Researcher: The target is a bacterial DUF503 domain-containing protein, or possibly one domain of it, and the binder is a 76-residue minibinder.

Target sequence: MHVGTCEIRLRLHQIDSLKAKRGICKSLVAQLRNRFNVSVSEVEHLDSKEYLGLGIGSVSSSKAVIDQSFMRILEVLSDDRRFEVEDYAQTYL

Starting binder: MEEKLIELLEGLDTKQLKRVIYYLSKYMPRGKFKTKLSKEELIEFIKNFVEEALKNGKISEDDLEEIINFIKEILQ

This is the structural model for those sequences.
Amino acid sequence: MHVGTCEIRLRLHQIDSLKAKRGICKSLVAQLRNRFNVSVSEVEHLDSKEYLGLGIGSVSSSKAVIDQSFMRILEVLSDDRRFEVEDYAQTYL
Amino acid sequence: MEEKLIELLEGLDTKQLKRVIYYLSKYMPRGKFKTKLSKEELIEFIKNFVEEALKNGKISEDDLEEIINFIKEILQ
Repeated sequence: MHVGTCEIRLRLHQIDSLKAKRGICKSLVAQLRNRFNVSVSEVEHLDSKEYLGLGIGSVSSSKAVIDQSFMRILEVLSDDRRFEVEDYAQTYL
Repeated sequence: MEEKLIELLEGLDTKQLKRVIYYLSKYMPRGKFKTKLSKEELIEFIKNFVEEALKNGKISEDDLEEIINFIKEILQ
């Protein structure tokens, strides 16, 4: 059994308020949870209008399945015009 | 094999080079991930990362072949 986690820091473009950021975060978390077999939430930068810090976890019998899911998540995030992927790190427990 | 990697990377655009970095991210420690770079800087980053990872044993020659095959699939 493998348990993988990753942390992703997103730099947001021209967000006017924390309320607007939280709307983006809620929508993004729902999208990722629906498209991928992962647990996801905001875990850093909760009071920042400039950054959104996501924590993501996945469990599988295959390390390759987790790696592929995280790579696909990075691709989805990188295609979104509202933000840029600024940092990424993953760890297996 | 390193010269083959460089030739293939030079055929990729910026978006494709970022996809290579996403593939490699599973080998990267915190703070190493970087994509806010010019095309030339992205190529150099990938080249230096792979060279260092081979030297340190973090990736094998088989892993390198998989990386090269991934890049070849992008170019198709």

What is the site like?

Modeller: It spans a target helix bearing Asp67, Met71, Leu74, Glu75, Ser78 and Asp79, a strand from Glu84 to Tyr92, and the strand residues Arg9 and Arg11. The binder meets it mainly with its second helix and the following loop. All structures and effects on binding here are computed predictions, not measurements. Each step mutates the parent, meaning the best binder so far.

Researcher: What does R30G do?

Modeller: It is expected to enhance affinity greatly, and becomes the parent. Arg30, in the loop, forms a salt bridge with target Glu7 and rests against Ala89. With glycine the pose shifts, and the binder's backbone hydrogen bonds to that of target Gln90. Binder Tyr22 gains packing on target Met71 and Tyr88 but loses its hydrogen bond to Ser78. Removing the long side chain probably lets the loop settle against the strand.

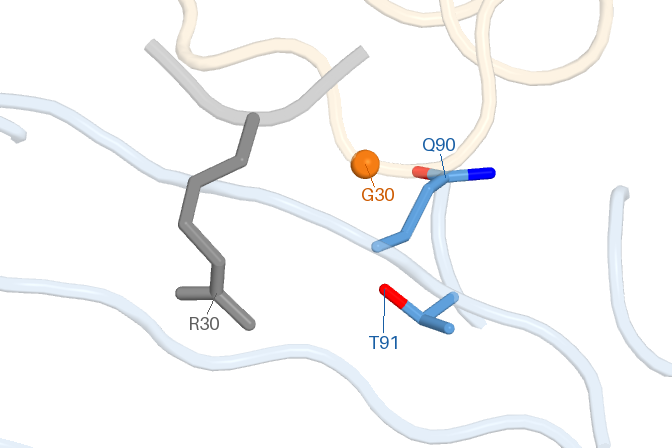
R30G near target Gln90 and Thr91, with the old binder laid onto the new pose; close-ups show old side chains gray, new ones orange and target residues blue. These views use one predicted model apiece and draw its polar contacts as dashes; the description keeps to bonds found in a majority of the models.

Researcher: And S25G, in the second helix?

Modeller: Expected affinity falls sharply. Ser25 hydrogen bonds to target Tyr88 and packs against it and Gln90, whereas glycine only grazes Gln90. New hydrogen bonds elsewhere apparently cannot compensate in this parent.

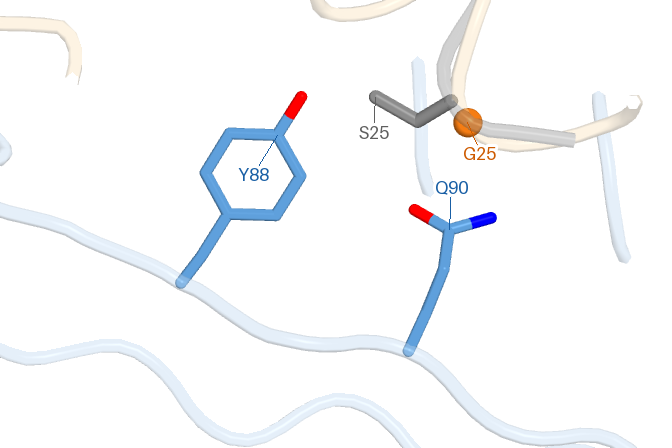
S25G with target Tyr88 and Gln90.

Researcher: What about Y23R, K26E, K34Q and F70I together?

Modeller: They are expected to reduce affinity severely, and no reliable pose emerges. In the parent, Tyr23 and Phe70 cover target Met71, Lys26 lies against target Asp67, and Lys34 sits near target Arg9. Losing aromatic cover or placing an acid beside Asp67 could hurt, but the effects cannot be separated.

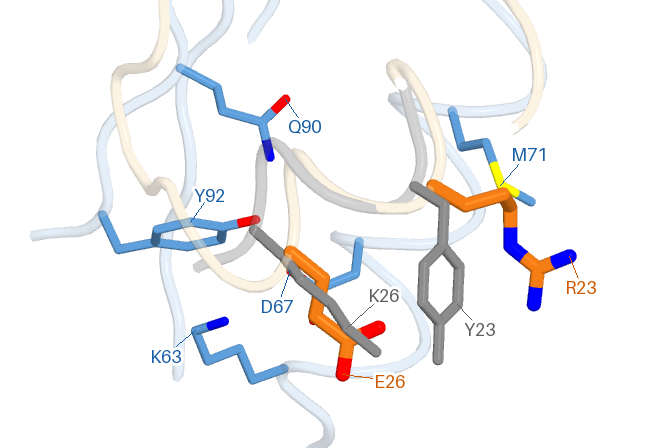
K26E and Y23R laid onto the parent's pose, with target Lys63, Asp67, Met71, Gln90 and Tyr92.

Researcher: How does G31K fare in the loop?

Modeller: This mutation is expected to enhance affinity, and it is carried forward. Both residues merely brush target Tyr88, Ala89 and Gln90, so the effect may be indirect. Binder Tyr22 regains its hydrogen bond to target Ser78, and binder Lys32 leaves the like charge of target Arg9, though it also gives up a salt bridge with Asp87.

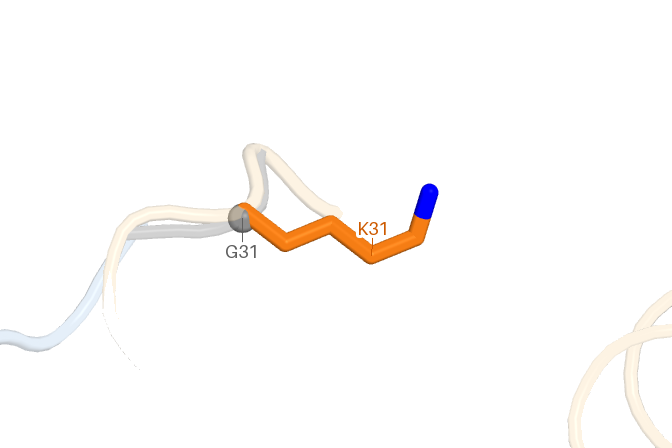
G31K, with no target residue close enough to draw.

Researcher: What of I21R, F33D, T35D and F70H?

Modeller: A large loss of affinity is expected, with no dependable pose. The parent's Phe33 packs on target Tyr88 and pairs with its backbone, Phe70 contacts target Met71, and Ile21 and Thr35 lightly touch the strand. Acids may suit an already acidic strand poorly, though no single mutation can be blamed.

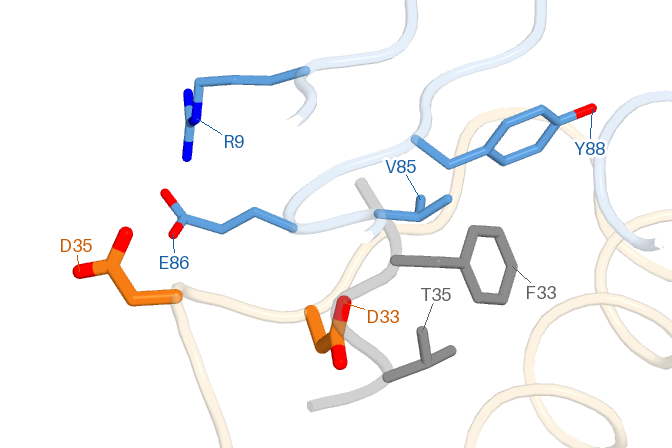
F33D and T35D with target Arg9, Val85, Glu86 and Tyr88.

Researcher: And I21N alone?

Modeller: It is expected to reduce affinity. Ile21, in the second helix, hardly reaches target Tyr88. The asparagine variant gains a backbone hydrogen bond there, but binder Ser25 loses both its hydrogen bond and its packing with that ring, which may be a poor trade.

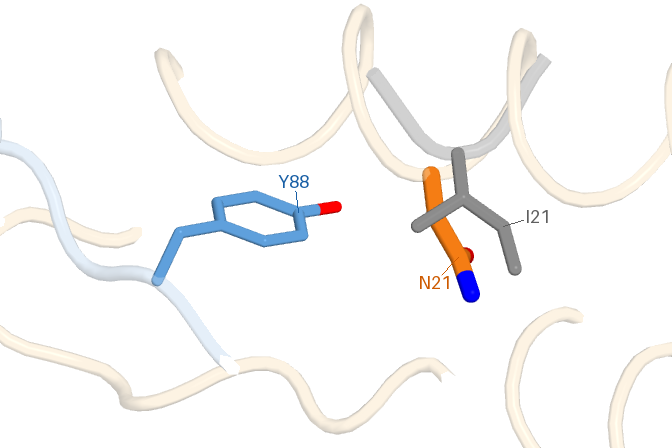
I21N with target Tyr88.

Researcher: What happens with T35V?

Modeller: Affinity is expected to stay about the same, so the parent stands. Thr35, in the loop, skims target Val85, Glu86 and Tyr88. Valine replaces the hydroxyl with a methyl and packs on Val85, to no clear benefit here.

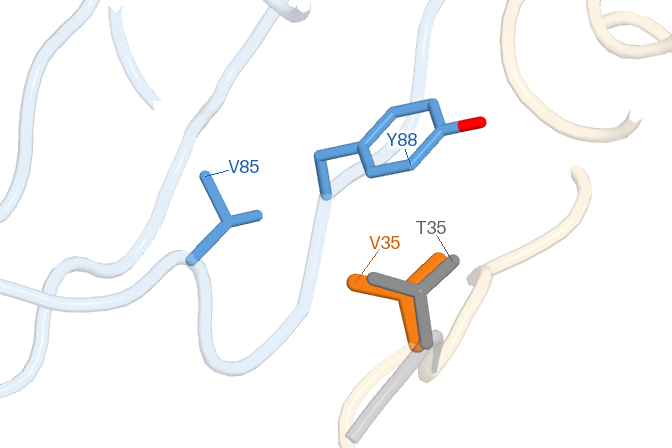
T35V with target Val85 and Tyr88.

Researcher: Suppose S25G, K26P, M28A and T35V come together?

Modeller: The combination is expected to enhance affinity, and all four enter the parent. Gly25 trades serine's contacts for a backbone hydrogen bond to target Tyr88. Pro26 keeps lysine's contact with target Asp67 and adds Gln90, which Ala28 grazes where methionine had no steady partner. Val35 packs on target Val85 and Tyr88, and both it and binder Lys36 hydrogen bond to the backbone of target Glu86.

Neither S25G nor T35V helped alone, so context seems to matter. The helix end and loop may fit the strand differently, but no one mutation earns the credit.

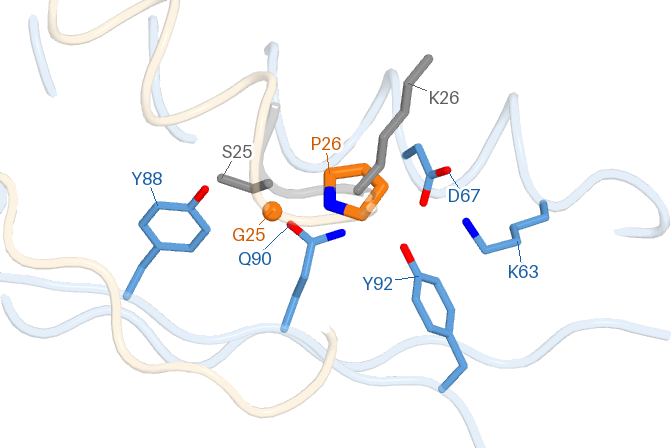
K26P and S25G with target Lys63, Asp67, Tyr88, Gln90 and Tyr92.

Researcher: What does A28L do in the loop?

Modeller: It is expected to reduce affinity substantially. Alanine's light touch on target Gln90 goes, and leucine finds no lasting partner. Binder Gly25 and Val35 also lose their contacts with target Tyr88, suggesting that the extra bulk disturbs this parent's loop.

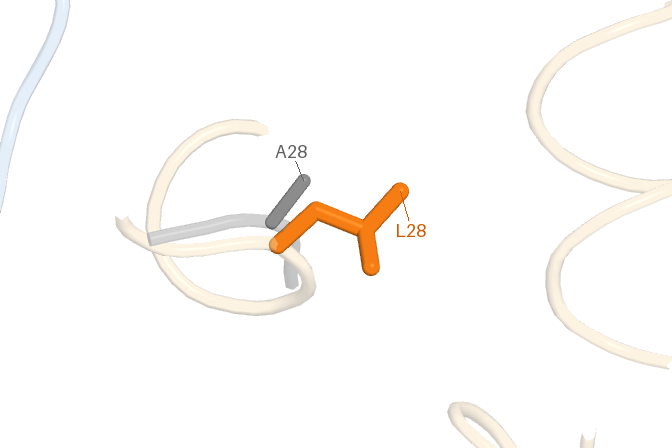
A28L, with no target residue near enough to show.

Researcher: And V35S?

Modeller: Here a steep drop in affinity is expected. Serine hydrogen bonds to the backbone of target Val85, but valine's packing on Val85 and Tyr88 disappears, as does the backbone pairing with Glu86. Since threonine matched valine earlier, the branched shape may matter more than polarity.

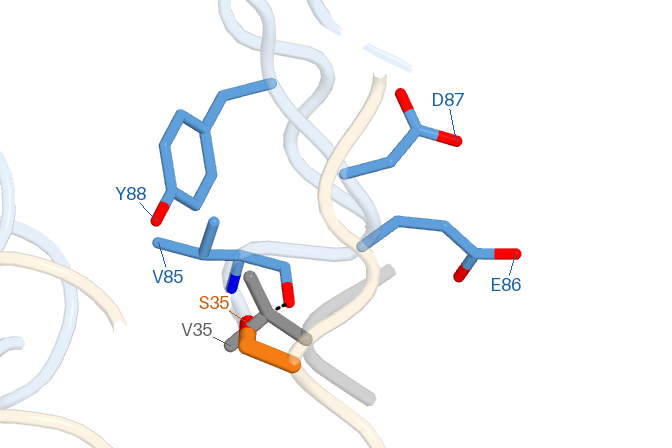
V35S with target Val85, Glu86, Asp87 and Tyr88.

Researcher: How about K34R, next door?

Modeller: The swap is expected to reduce affinity, despite preserving the charge. Either side chain makes only glancing contact with target Glu86 and Asp87. Binder Gly25 and Val35 lose their hold on target Tyr88, but the local contacts don't explain why.

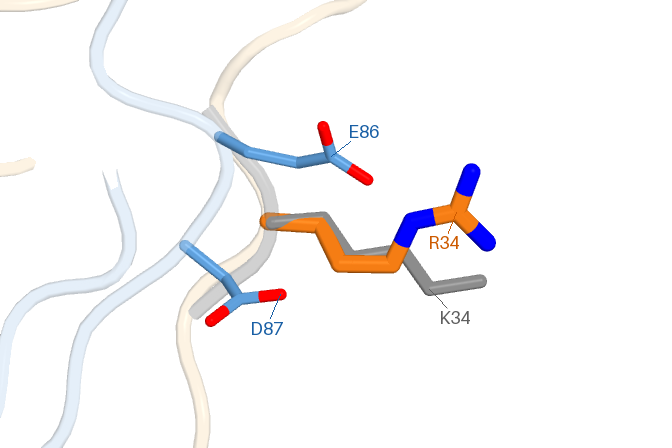
K34R with target Glu86 and Asp87.

Researcher: What about K18V, Y22F, G25K and F33I?

Modeller: Together they are expected to reduce affinity drastically, leaving no credible pose. The parent's Lys18 scarcely meets target Ser78, but Tyr22, Gly25 and Phe33 all engage target Tyr88. Crowding at position 25 or losing the ring at 33 could be responsible, though neither is isolated.

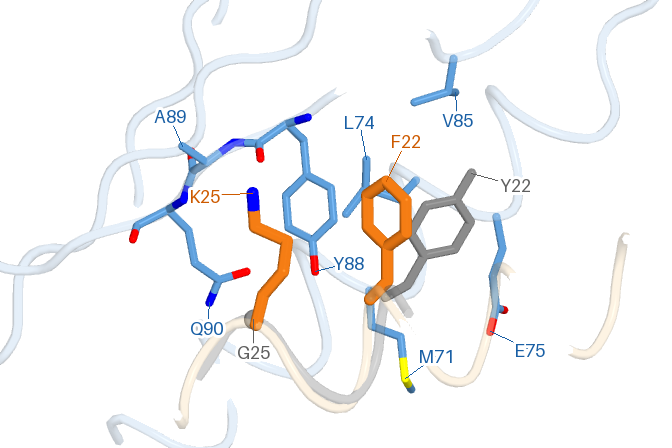
Y22F and G25K laid onto the parent's pose, with target Met71, Leu74, Glu75, Val85, Tyr88, Ala89 and Gln90.

Researcher: And P29A?

Modeller: Expected affinity is much lower. Pro29, in the loop, lies against target Thr91 and Tyr92, while alanine only brushes Gln90. Binder Gly25 loses its bond to target Tyr88 too. Proline probably supplies both a packing surface and a stiff backbone.

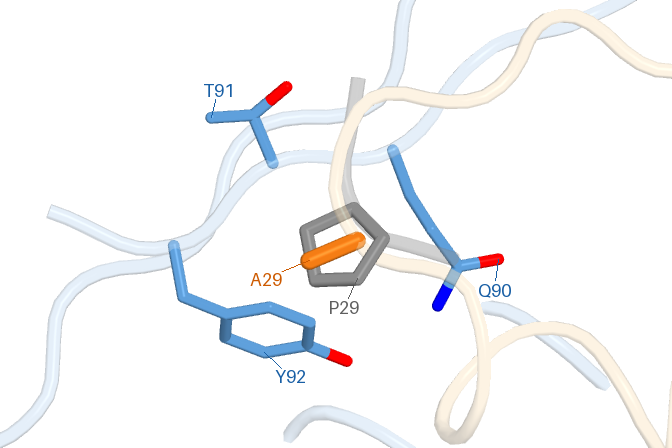
P29A with target Gln90, Thr91 and Tyr92.

Researcher: What does Y22F do by itself?

Modeller: No appreciable change in affinity is expected, and the parent keeps tyrosine. From the second helix, Tyr22 packs against target Met71, Leu74, Glu75, Ser78 and Tyr88, and hydrogen bonds to Ser78. Phenylalanine loses that bond and the Met71 contact but retains the rest, so the hydroxyl looks dispensable.

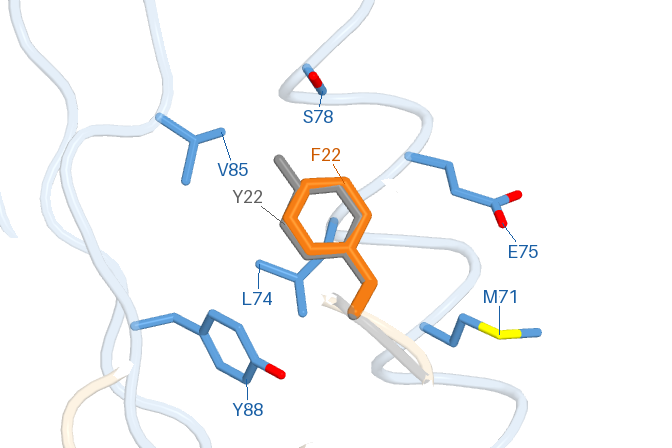
Y22F with target Met71, Leu74, Glu75, Ser78, Val85 and Tyr88.

Researcher: And Y22Q?

Modeller: Glutamine is expected to reduce affinity heavily. Of tyrosine's partners it keeps only target Leu74, and binder Ile21 and Gly25 lose their backbone bonds to target Tyr88. A flexible polar chain seems unable to fill the space between the target's helix and strand.

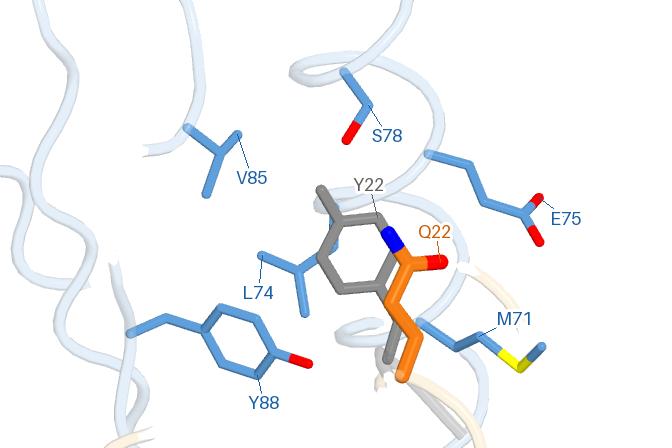
Y22Q with target Met71, Leu74, Glu75, Ser78, Val85 and Tyr88.

Researcher: What about Y22H?

Modeller: A reduction in affinity is expected, though less than with glutamine. Histidine holds on to target Met71, Leu74 and Tyr88 but not Glu75 or Ser78, and the same backbone bonds disappear. The series suggests a preference for a large, mostly nonpolar ring.

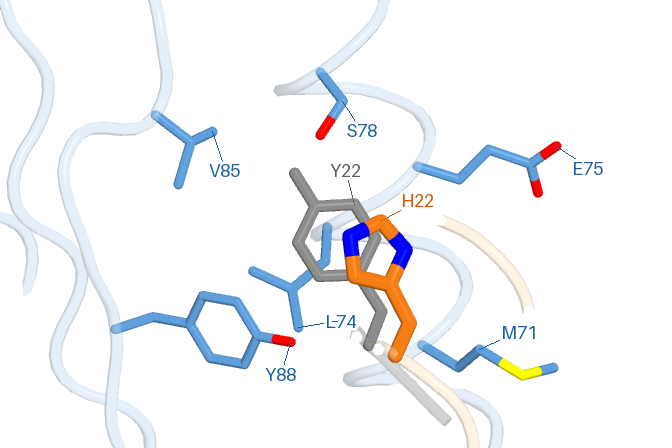
Y22H with target Met71, Leu74, Glu75, Ser78, Val85 and Tyr88.

Researcher: How do L24N, P26A, A28V and K31E fare?

Modeller: This set is expected to reduce affinity greatly, and yields no trustworthy pose. The parent's Pro26 rests on target Asp67 and Gln90, while Leu24, Ala28 and Lys31 just skirt the strand. The turn from helix into loop may be disrupted, but the cause is unresolved.

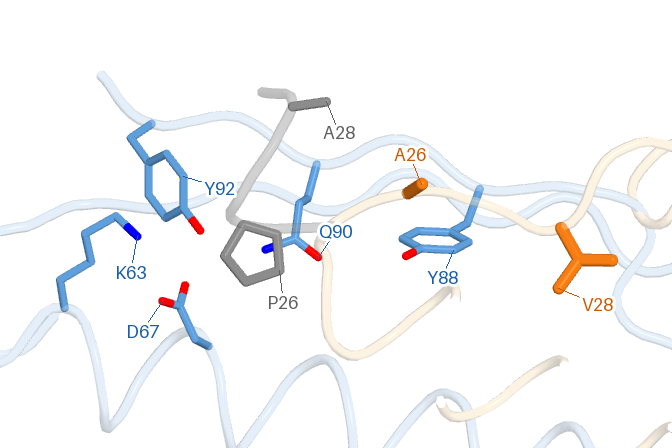
P26A and A28V laid onto the parent's pose, with target Lys63, Asp67, Tyr88, Gln90 and Tyr92.

Researcher: And F33Y, in the loop?

Modeller: The added hydroxyl is expected to reduce affinity by a wide margin. Tyrosine preserves phenylalanine's packing and backbone pairing with target Tyr88, so its own contacts offer no explanation. Binder Gly25 and Val35 lose contact with Tyr88, however, hinting at a displaced loop.

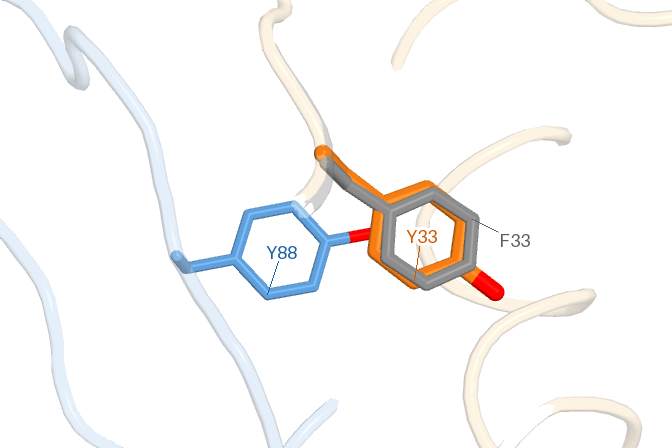
F33Y with target Tyr88.

Researcher: What does K34H do?

Modeller: It is expected to reduce affinity. Histidine packs on target Asp87, which lysine hardly touches, but binder Gly25 and Val35 lose their contacts with target Tyr88. As with arginine, the cost seems to arise elsewhere in the interface.

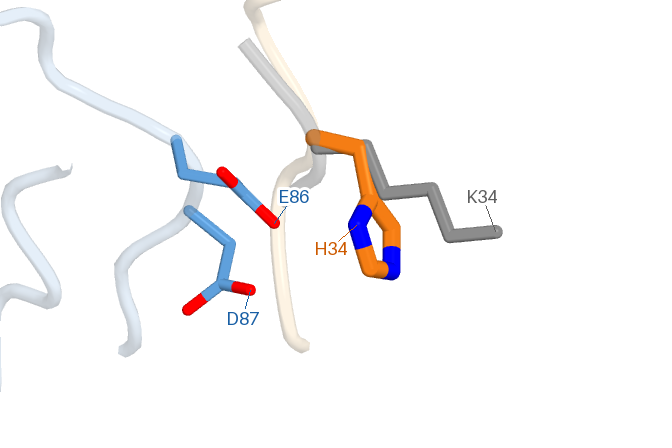
K34H with target Glu86 and Asp87.

Researcher: Which design comes out best overall?

Modeller: The one carrying S25G, K26P, M28A, R30G, G31K and T35V. Its interface is confidently predicted, and its expected affinity is far above that of the start.

Final binder: MEEKLIELLEGLDTKQLKRVIYYLGPYAPGKKFKVKLSKEELIEFIKNFVEEALKNGKISEDDLEEIINFIKEILQ

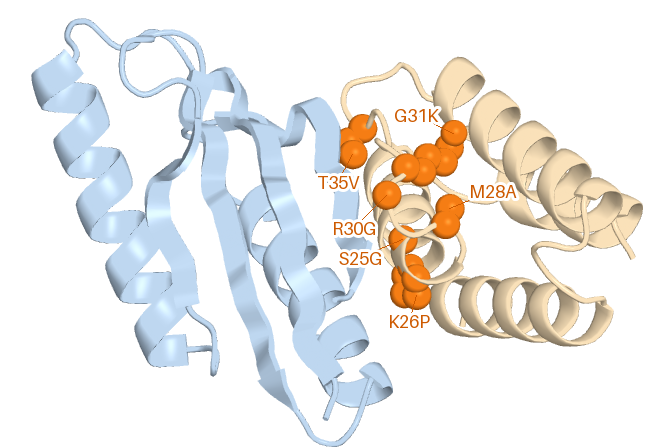
The final complex, with the target pale blue, the binder pale orange and side chains that differ from the start as orange spheres.

Researcher: So what does this target want from a binder?

Modeller: The predictions favor a loop that pairs backbone to backbone with the target's strand: Gly30 with Gln90, Phe33 with Tyr88, and Val35 and Lys36 with Glu86. They also favor close packing around target Tyr88, using tyrosine or phenylalanine at binder position 22, phenylalanine at 33 and a branched side chain such as valine at 35.

Between helix and loop, the favored binder has proline at 29, glycine at 30 and lysine at 31. Gly25 is favored only in the company of Pro26, Ala28 and Val35. Binder Tyr23 and Phe70 cover target Met71, while binder Lys15, Arg19 and Lys36 form salt bridges with target Asp79, Glu75 and Glu84 respectively, though none of these is tested singly.

The predictions argue against smaller polar residues at 22, serine at 35, tyrosine at 33, leucine at 28, alanine at 29, asparagine at 21, and arginine or histidine in place of Lys34. Even a conservative swap is disfavored when it loosens the arrangement around target Tyr88.